The target is protein GrpE from the Patescibacteria group.

Target sequence: MKNSIKQVTELEAKWKRAVADYRNLERRVNDQQQALVKFANAMLIEKLLAIGDDLERANDHLKDTGLKLIIERFKNILKSEGVDMIETQDKEFDPQVMECVDMIAGAKNQVVKVTLPGYTLNGKVLRPAKVLVGKGGR

Starting minibinder: SMLDIYLELMRKYEEFLATAQALSPEELEREYREKDRAVAEALEKVKALPPLARELYGYAINKIRRRLEAVYRYVRMLQAVEAAEADSG

The predicted pose of the binder on its target:
Amino acid sequence: MKNSIKQVTELEAKWKRAVADYRNLERRVNDQQQALVKFANAMLIEKLLAIGDDLERANDHLKDTGLKLIIERFKNILKSEGVDMIETQDKEFDPQVMECVDMIAGAKNQVVKVTLPGYTLNGKVLRPAKVLVGKGGR
Amino acid sequence: SMLDIYLELMRKYEEFLATAQALSPEELEREYREKDRAVAEALEKVKALPPLARELYGYAINKIRRRLEAVYRYVRMLQAVEAAEADSG
Repeated sequence: MKNSIKQVTELEAKWKRAVADYRNLERRVNDQQQALVKFANAMLIEKLLAIGDDLERANDHLKDTGLKLIIERFKNILKSEGVDMIETQDKEFDPQVMECVDMIAGAKNQVVKVTLPGYTLNGKVLRPAKVLVGKGGR
Repeated sequence: SMLDIYLELMRKYEEFLATAQALSPEELEREYREKDRAVAEALEKVKALPPLARELYGYAINKIRRRLEAVYRYVRMLQAVEAAEADSG
């Protein structure tokens, strides 16, 4: 009787360990799959932002109302997917969401000009805004 | 996996971004070079990937390299400005 109980207890412990190991592996695989999907989605969206940048540059020259409407629709689609533009106008430089291209004449540590818009995806920086930062007065 | 390597490089970049402004010039140089070396090592591993994965991870990891460099250059500019202000004040 005691040997049978000991054998059952030992088998139950092995079974519980095997179940725990399987669940840990399953969780790790699921986490890796989710991380891969997020990585792929972010890479695709960032490539689309580059197309958006090219469209903006083209319309800076063409000044076409039809193209402007297409650009706005494109931006609205990105926004519906969780892409938001990083606000830079009248802001102090914030290295968490902005990249300083150079420091130029202007109010100390203020964004003087945006050379490339930045974006977040679901609250995480996808691409920092590229800005020119004021050196400060004399 | 290469994704794990990429995510670790992103963590290193985020750490550098958060801490670089508090570093001395010597510490800044050391930390930047250490992180850039980790990026270079990862880029060597990218070469062994199949073509599509090589393109995707090459792009993503080179972007981290550019962002590390941008943080390094910005903090260097800040240190130069602060040194000039201290000398004149």

Every structure and outcome here comes from computational prediction, and none was measured in an experiment.

The first design made the mutation Met10→Ala in the binder's first helix, where the methionine had no steady contact with the target. Predicted binding improved, and this became the best design so far. Ala10 made no steady contact either, but the binder shifted. Its Leu3 left target Phe39 and gained Asp31 and Gln32, while its Glu55 settled against target Met43. Binder Arg67 lost its salt bridge to Glu46 and its hydrogen bond to the Leu126 backbone. The smaller side chain may have allowed a better overall fit.

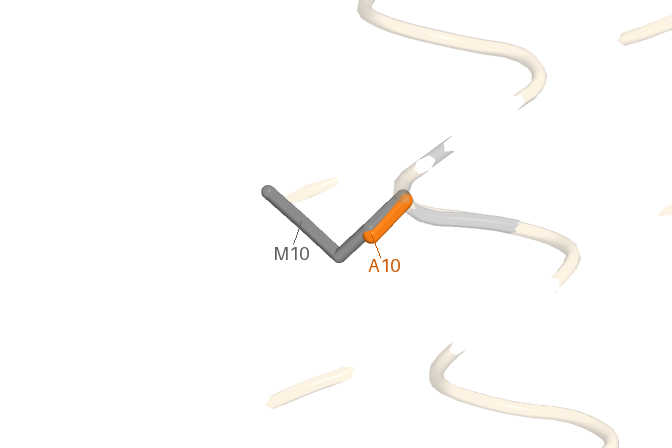
Met10→Ala, with the old binder overlaid on the new pose and no target residue near enough to draw; close-ups show old side chains in gray, new ones in orange and target residues in blue. The close-ups each come from a single predicted structure, whose polar contacts are dashed; the description keeps to bonds found in a majority of the models.

Next came Glu8→Ala and Glu14→Gln, replacing two first-helix glutamates that lacked steady target contacts. The modelled interaction got stronger, and both mutations were carried forward with Ala10. Gln14 only brushed target Gln96, Ala8 stayed out of contact, and binder Tyr74 lost a hydrogen bond to target Asn109. These contacts do not explain the gain, though shedding negative charge may have helped.

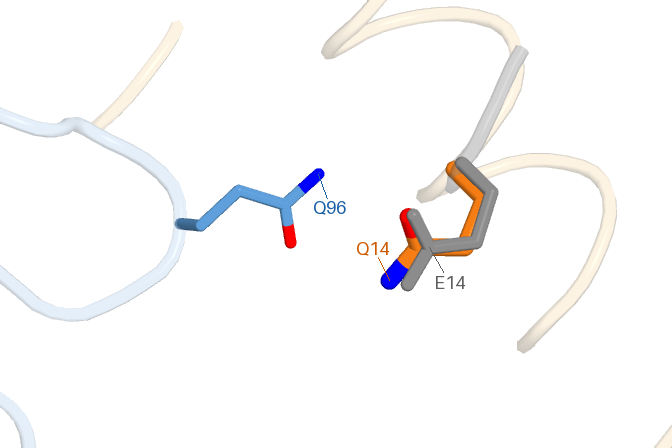
Glu14→Gln beside target Gln96.

Tyr6→His and Tyr57→Met changed two binder residues resting on target Phe39, with Tyr57, in the third helix, also touching Leu36. Predicted binding was essentially unchanged, so the tyrosines stayed. Both replacements kept those contacts, suggesting that a histidine ring and a flexible methionine could cover this hydrophobic patch about as well.

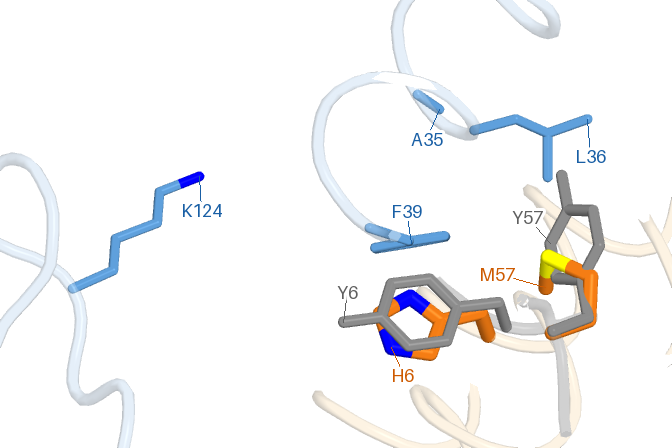
Tyr6→His and Tyr57→Met near target Ala35, Leu36, Phe39 and Lys124.

Another design combined Tyr59→Phe and Tyr74→Gln in the third helix. Tyr59 had packed against target Ala42, Met43 and Glu46, hydrogen bonding to Glu46 and the Ala42 backbone, while Tyr74 lay against target Phe93 and Cys100. Predicted affinity was far lower. Both new residues kept the packing partners, but Phe59, lacking a hydroxyl, lost the hydrogen bonds. That loss, the missing aromatic ring at 74, or both could be responsible.

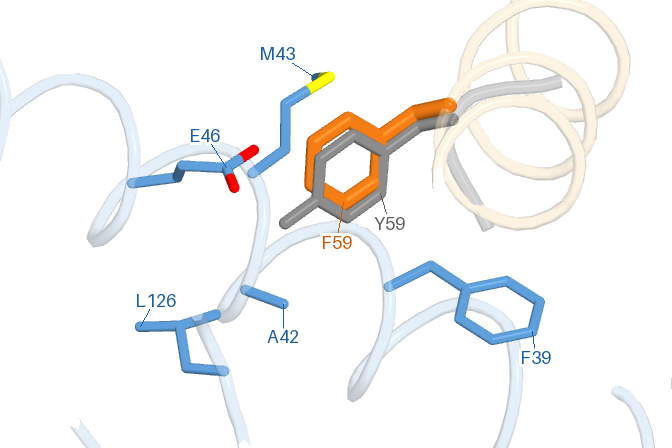
Tyr59→Phe among target Phe39, Ala42, Met43, Glu46 and Leu126.

In the first helix, Tyr6→Val replaced a ring lying on target Phe39, and Tyr13→Trp enlarged one that grazed target Pro95. This pair was predicted to weaken binding sharply. Val6 hardly reached Phe39, and Trp13 only skimmed Pro95 and Gln96. Valine was plausibly too short to cover the phenylalanine, though this design alone could not separate the mutations.

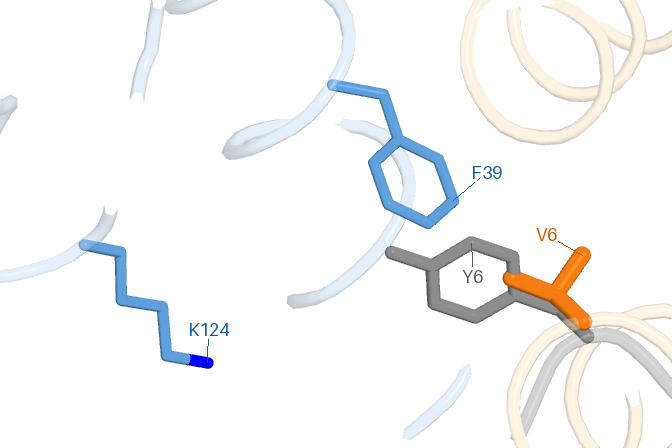
Tyr6→Val with target Phe39 and Lys124.

Lys63→Arg exchanged one positive side chain for another in the third helix, where the lysine hydrogen bonded to the backbone of target Leu126. Predicted affinity held about level, and the mutation was not kept. Arg63 lost the bond and made only glancing contact with target Ala42, Glu46 and Leu126, so that bond seemed dispensable.

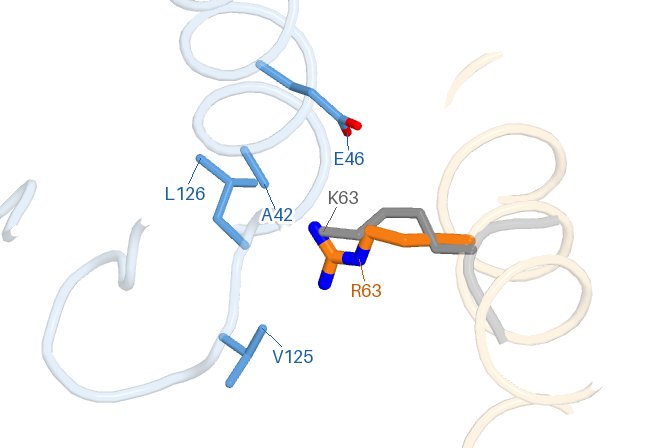
Lys63→Arg near target Ala42, Glu46, Val125 and Leu126.

Ala70→Arg put a long, charged side chain where a third-helix alanine had sat against target Glu99. The design was predicted to bind worse. Arg70 touched Glu99 and Pro128, and binder Arg73 gained a salt bridge to Glu99, while binder Arg67 switched its backbone hydrogen bond from target Gln96 to Val125. The extra bulk may have disturbed a close fit, despite the attractive opposite charge.

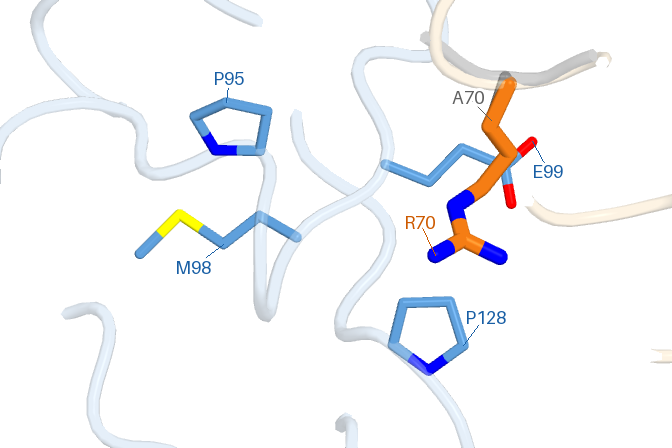
Ala70→Arg with target Pro95, Met98, Glu99 and Pro128.

Tyr59→Phe returned alongside Ala70→Val, altering the tyrosine bonded to target Ala42 and Glu46 and the alanine against target Glu99. The modelled interaction became much weaker. Packing persisted at both positions, but the hydrogen bonds from 59 vanished again. Binder Lys63 gained a salt bridge to Glu46 and Tyr74 a hydrogen bond to Asn109, without making up the difference. Two poor results with Phe59 cast suspicion on the missing hydroxyl, although valine may also have crowded position 70.

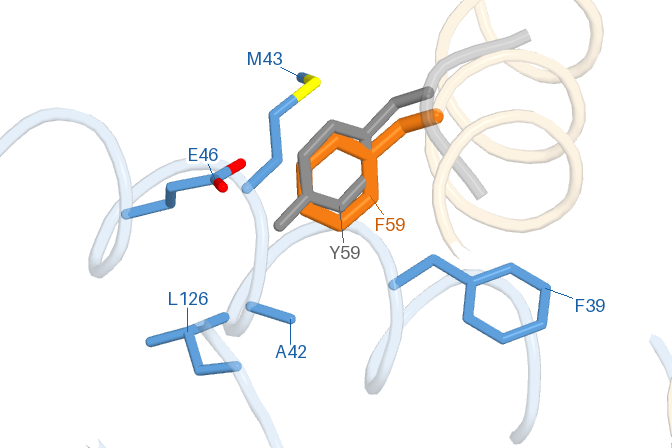
Tyr59→Phe surrounded by target Phe39, Ala42, Met43, Glu46 and Leu126.

Tyr13→Trp was then tried alone, at the position lightly touching target Pro95. It left predicted binding about the same and was not adopted. Trp13 packed against target Gln96 to no evident benefit. Its harmlessness here pointed to Val6 as the likelier problem in the earlier pair.

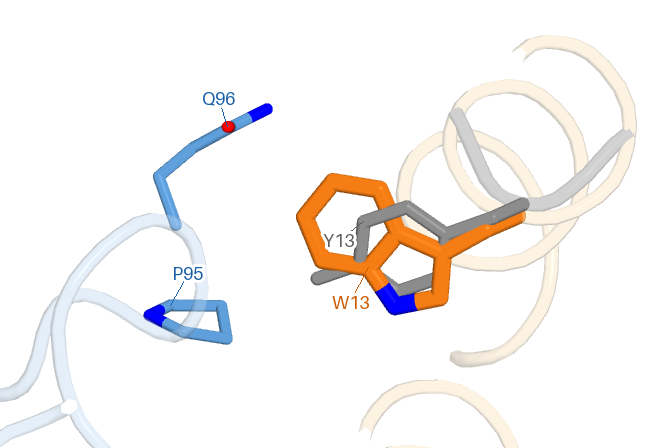
Tyr13→Trp next to target Pro95 and Gln96.

Ala60→Lys lengthened a third-helix residue in contact with target Phe39. There was no appreciable change in predicted affinity, and alanine stayed. Lys60 still touched Phe39, and binder Lys63 formed a salt bridge with target Glu46. Lysine's hydrocarbon stem could probably stand in for alanine against the ring.

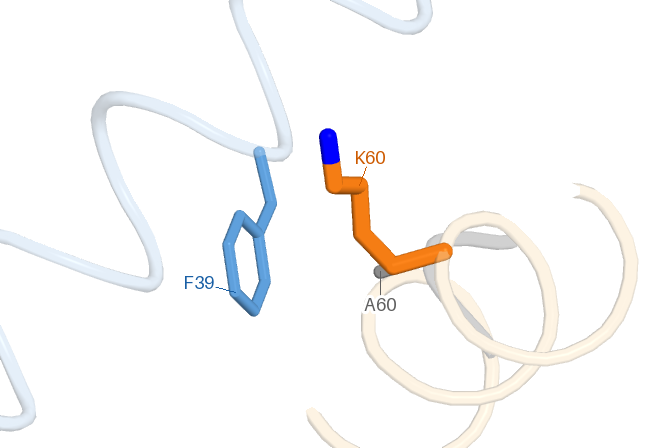
Ala60→Lys beside target Phe39.

Leu56→Trp and Arg67→Trp placed large rings in the third helix. Leu56 had nestled among target Leu36, Phe39, Ala40 and Met43, while Arg67 bonded to the target's Gln96 backbone and rested on Pro128. Predicted binding was greatly reduced. The binder shifted, leaving Trp56 just grazing Phe39 and Trp67 without steady contact. Binder Leu3 also came off target Ala35, and Leu78 off Met103. One or both tryptophans may have been too bulky for the original pose.

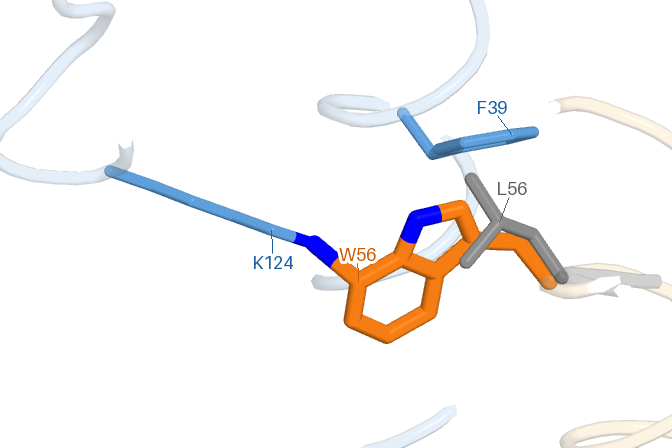
Leu56→Trp near target Phe39 and Lys124, with the old binder overlaid on the new pose.

Ser1→Ala and Glu85→Asn changed the binder's ends, where Ser1 brushed target Gln32 and Glu85 brushed target Lys135. The design was predicted to bind about as well, and was set aside. Ala1 kept its faint contact, Asn85 had no steady partner, and binder Leu78 lost target Met103. These outlying contacts apparently contributed little.

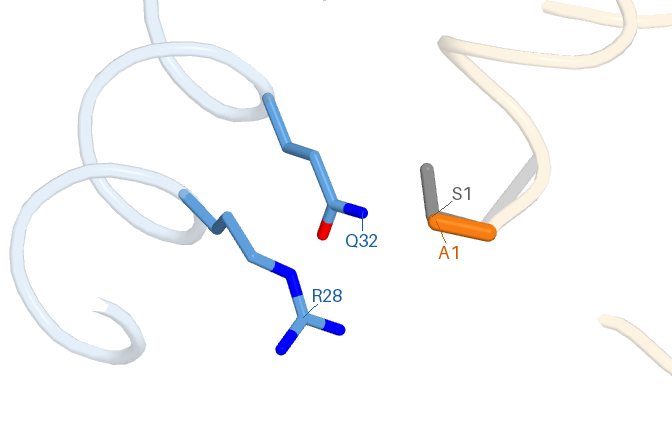
Ser1→Ala with target Arg28 and Gln32.

Tyr13→Phe and Arg67→Lys altered the ring near target Pro95 and the arginine contacting target Gln96 and Pro128. The modelled interaction was about as strong as in the best design so far, which stayed in place. Neither new residue held a steady contact, while binder Tyr74 regained its bond to target Asn109. Arg67's contacts thus looked expendable, so losing them probably did not explain the double-tryptophan result by itself.

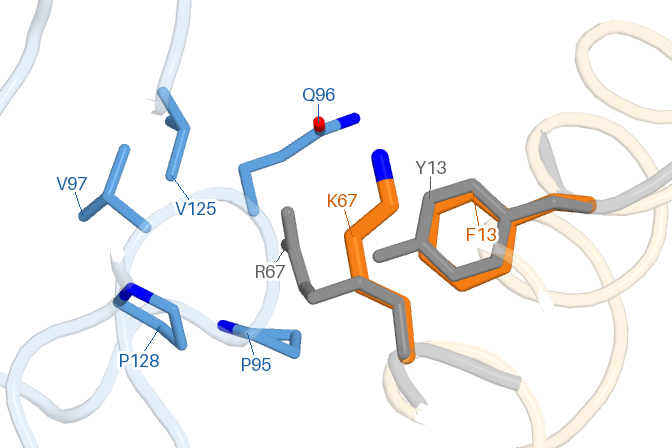
Tyr13→Phe and Arg67→Lys near target Pro95, Gln96, Val97, Val125 and Pro128.

Tyr59→Leu, on its own, replaced the tyrosine that packed on target Ala42, Met43 and Glu46 and supplied hydrogen bonds there. Predicted affinity fell. Leu59 touched only Met43, which binder Glu55 no longer contacted. Binder Lys63 and Tyr74 picked up the same polar contacts seen with Phe59 and Val70. Tyrosine was evidently preferred, probably because its hydroxyl makes bonds that neither leucine nor phenylalanine can.

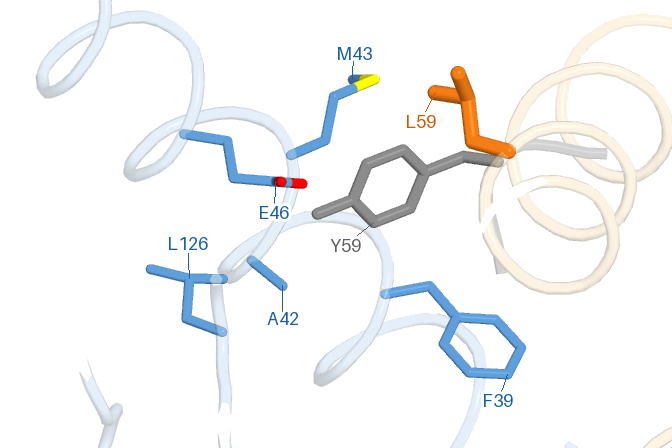
Tyr59→Leu among target Phe39, Ala42, Met43, Glu46 and Leu126.

Leu56→Tyr changed the residue set among target Leu36, Phe39, Ala40 and Met43, and Glu85→Asp shortened the one near target Lys135. Predicted binding barely moved, and neither mutation was retained. Tyr56 kept all of leucine's partners, while Asp85 had no steady contact. The hydrophobic patch therefore seemed to have room for a single aromatic ring.

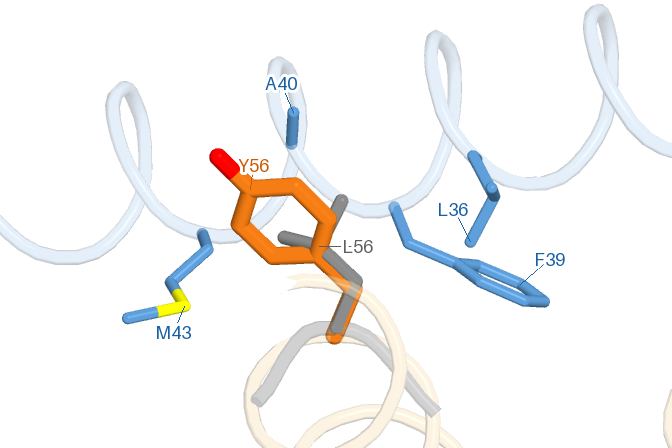
Leu56→Tyr with target Leu36, Phe39, Ala40 and Met43.

Tyr6→Leu was paired with Ala70→Arg, at the positions touching target Phe39 and Glu99 respectively. Together they were predicted to weaken binding severely. Leu6 still packed on Phe39, and Arg70 again touched Glu99 and Pro128. Despite new salt bridges from binder Lys63 and Arg73, binder Leu3, Arg67 and Met77 lost contacts with target Asp31, Gln96 and Cys100, respectively. The drop exceeded that for Arg70 alone, suggesting that position 6 preferred a flat ring.

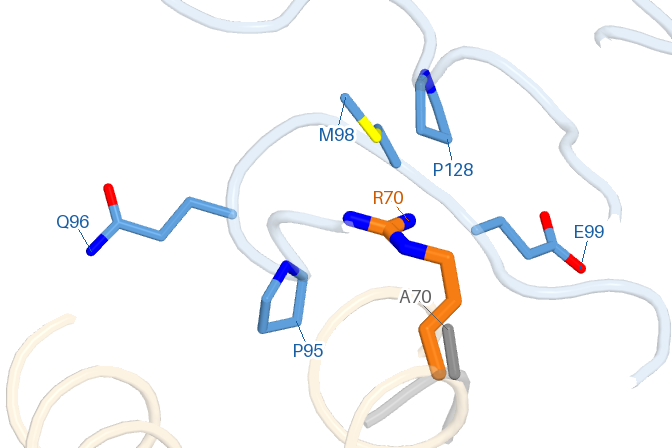
Ala70→Arg near target Pro95, Gln96, Met98, Glu99 and Pro128.

The best design overall carried Glu8→Ala, Met10→Ala and Glu14→Gln. It had a confidently modelled interface and was predicted to bind far better than the starting minibinder.

Final sequence: SMLDIYLALARKYQEFLATAQALSPEELEREYREKDRAVAEALEKVKALPPLARELYGYAINKIRRRLEAVYRYVRMLQAVEAAEADSG

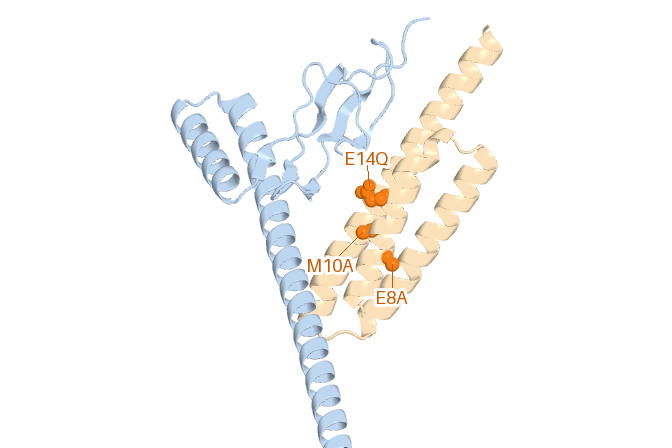
The final complex, with the target in pale blue, the binder in pale orange and side chains that differ from the start as orange spheres.

Against this target, the predictions favor covering the helical patch of Leu36, Phe39, Ala40 and Met43 with binder positions 6, 56, 57 and 60. Position 6 appears to want an aromatic ring, and 56 a leucine or tyrosine, while 57 tolerated methionine and 60 lysine. They also favor Tyr59, which both packs and hydrogen bonds at target Ala42 and Glu46. Further along, they favor a small residue at 70 against target Glu99. Tyr74 on target Phe93 and Cys100 seems worth keeping, though it was never changed alone.

The predictions argue against replacing Tyr59, putting valine or leucine at 6, enlarging Ala70, or placing tryptophans at both 56 and 67. Extra salt bridges did not reliably help. The predicted gains came instead from first-helix positions with little direct contact: alanine at 10, and the paired removal of negative charges at 8 and 14.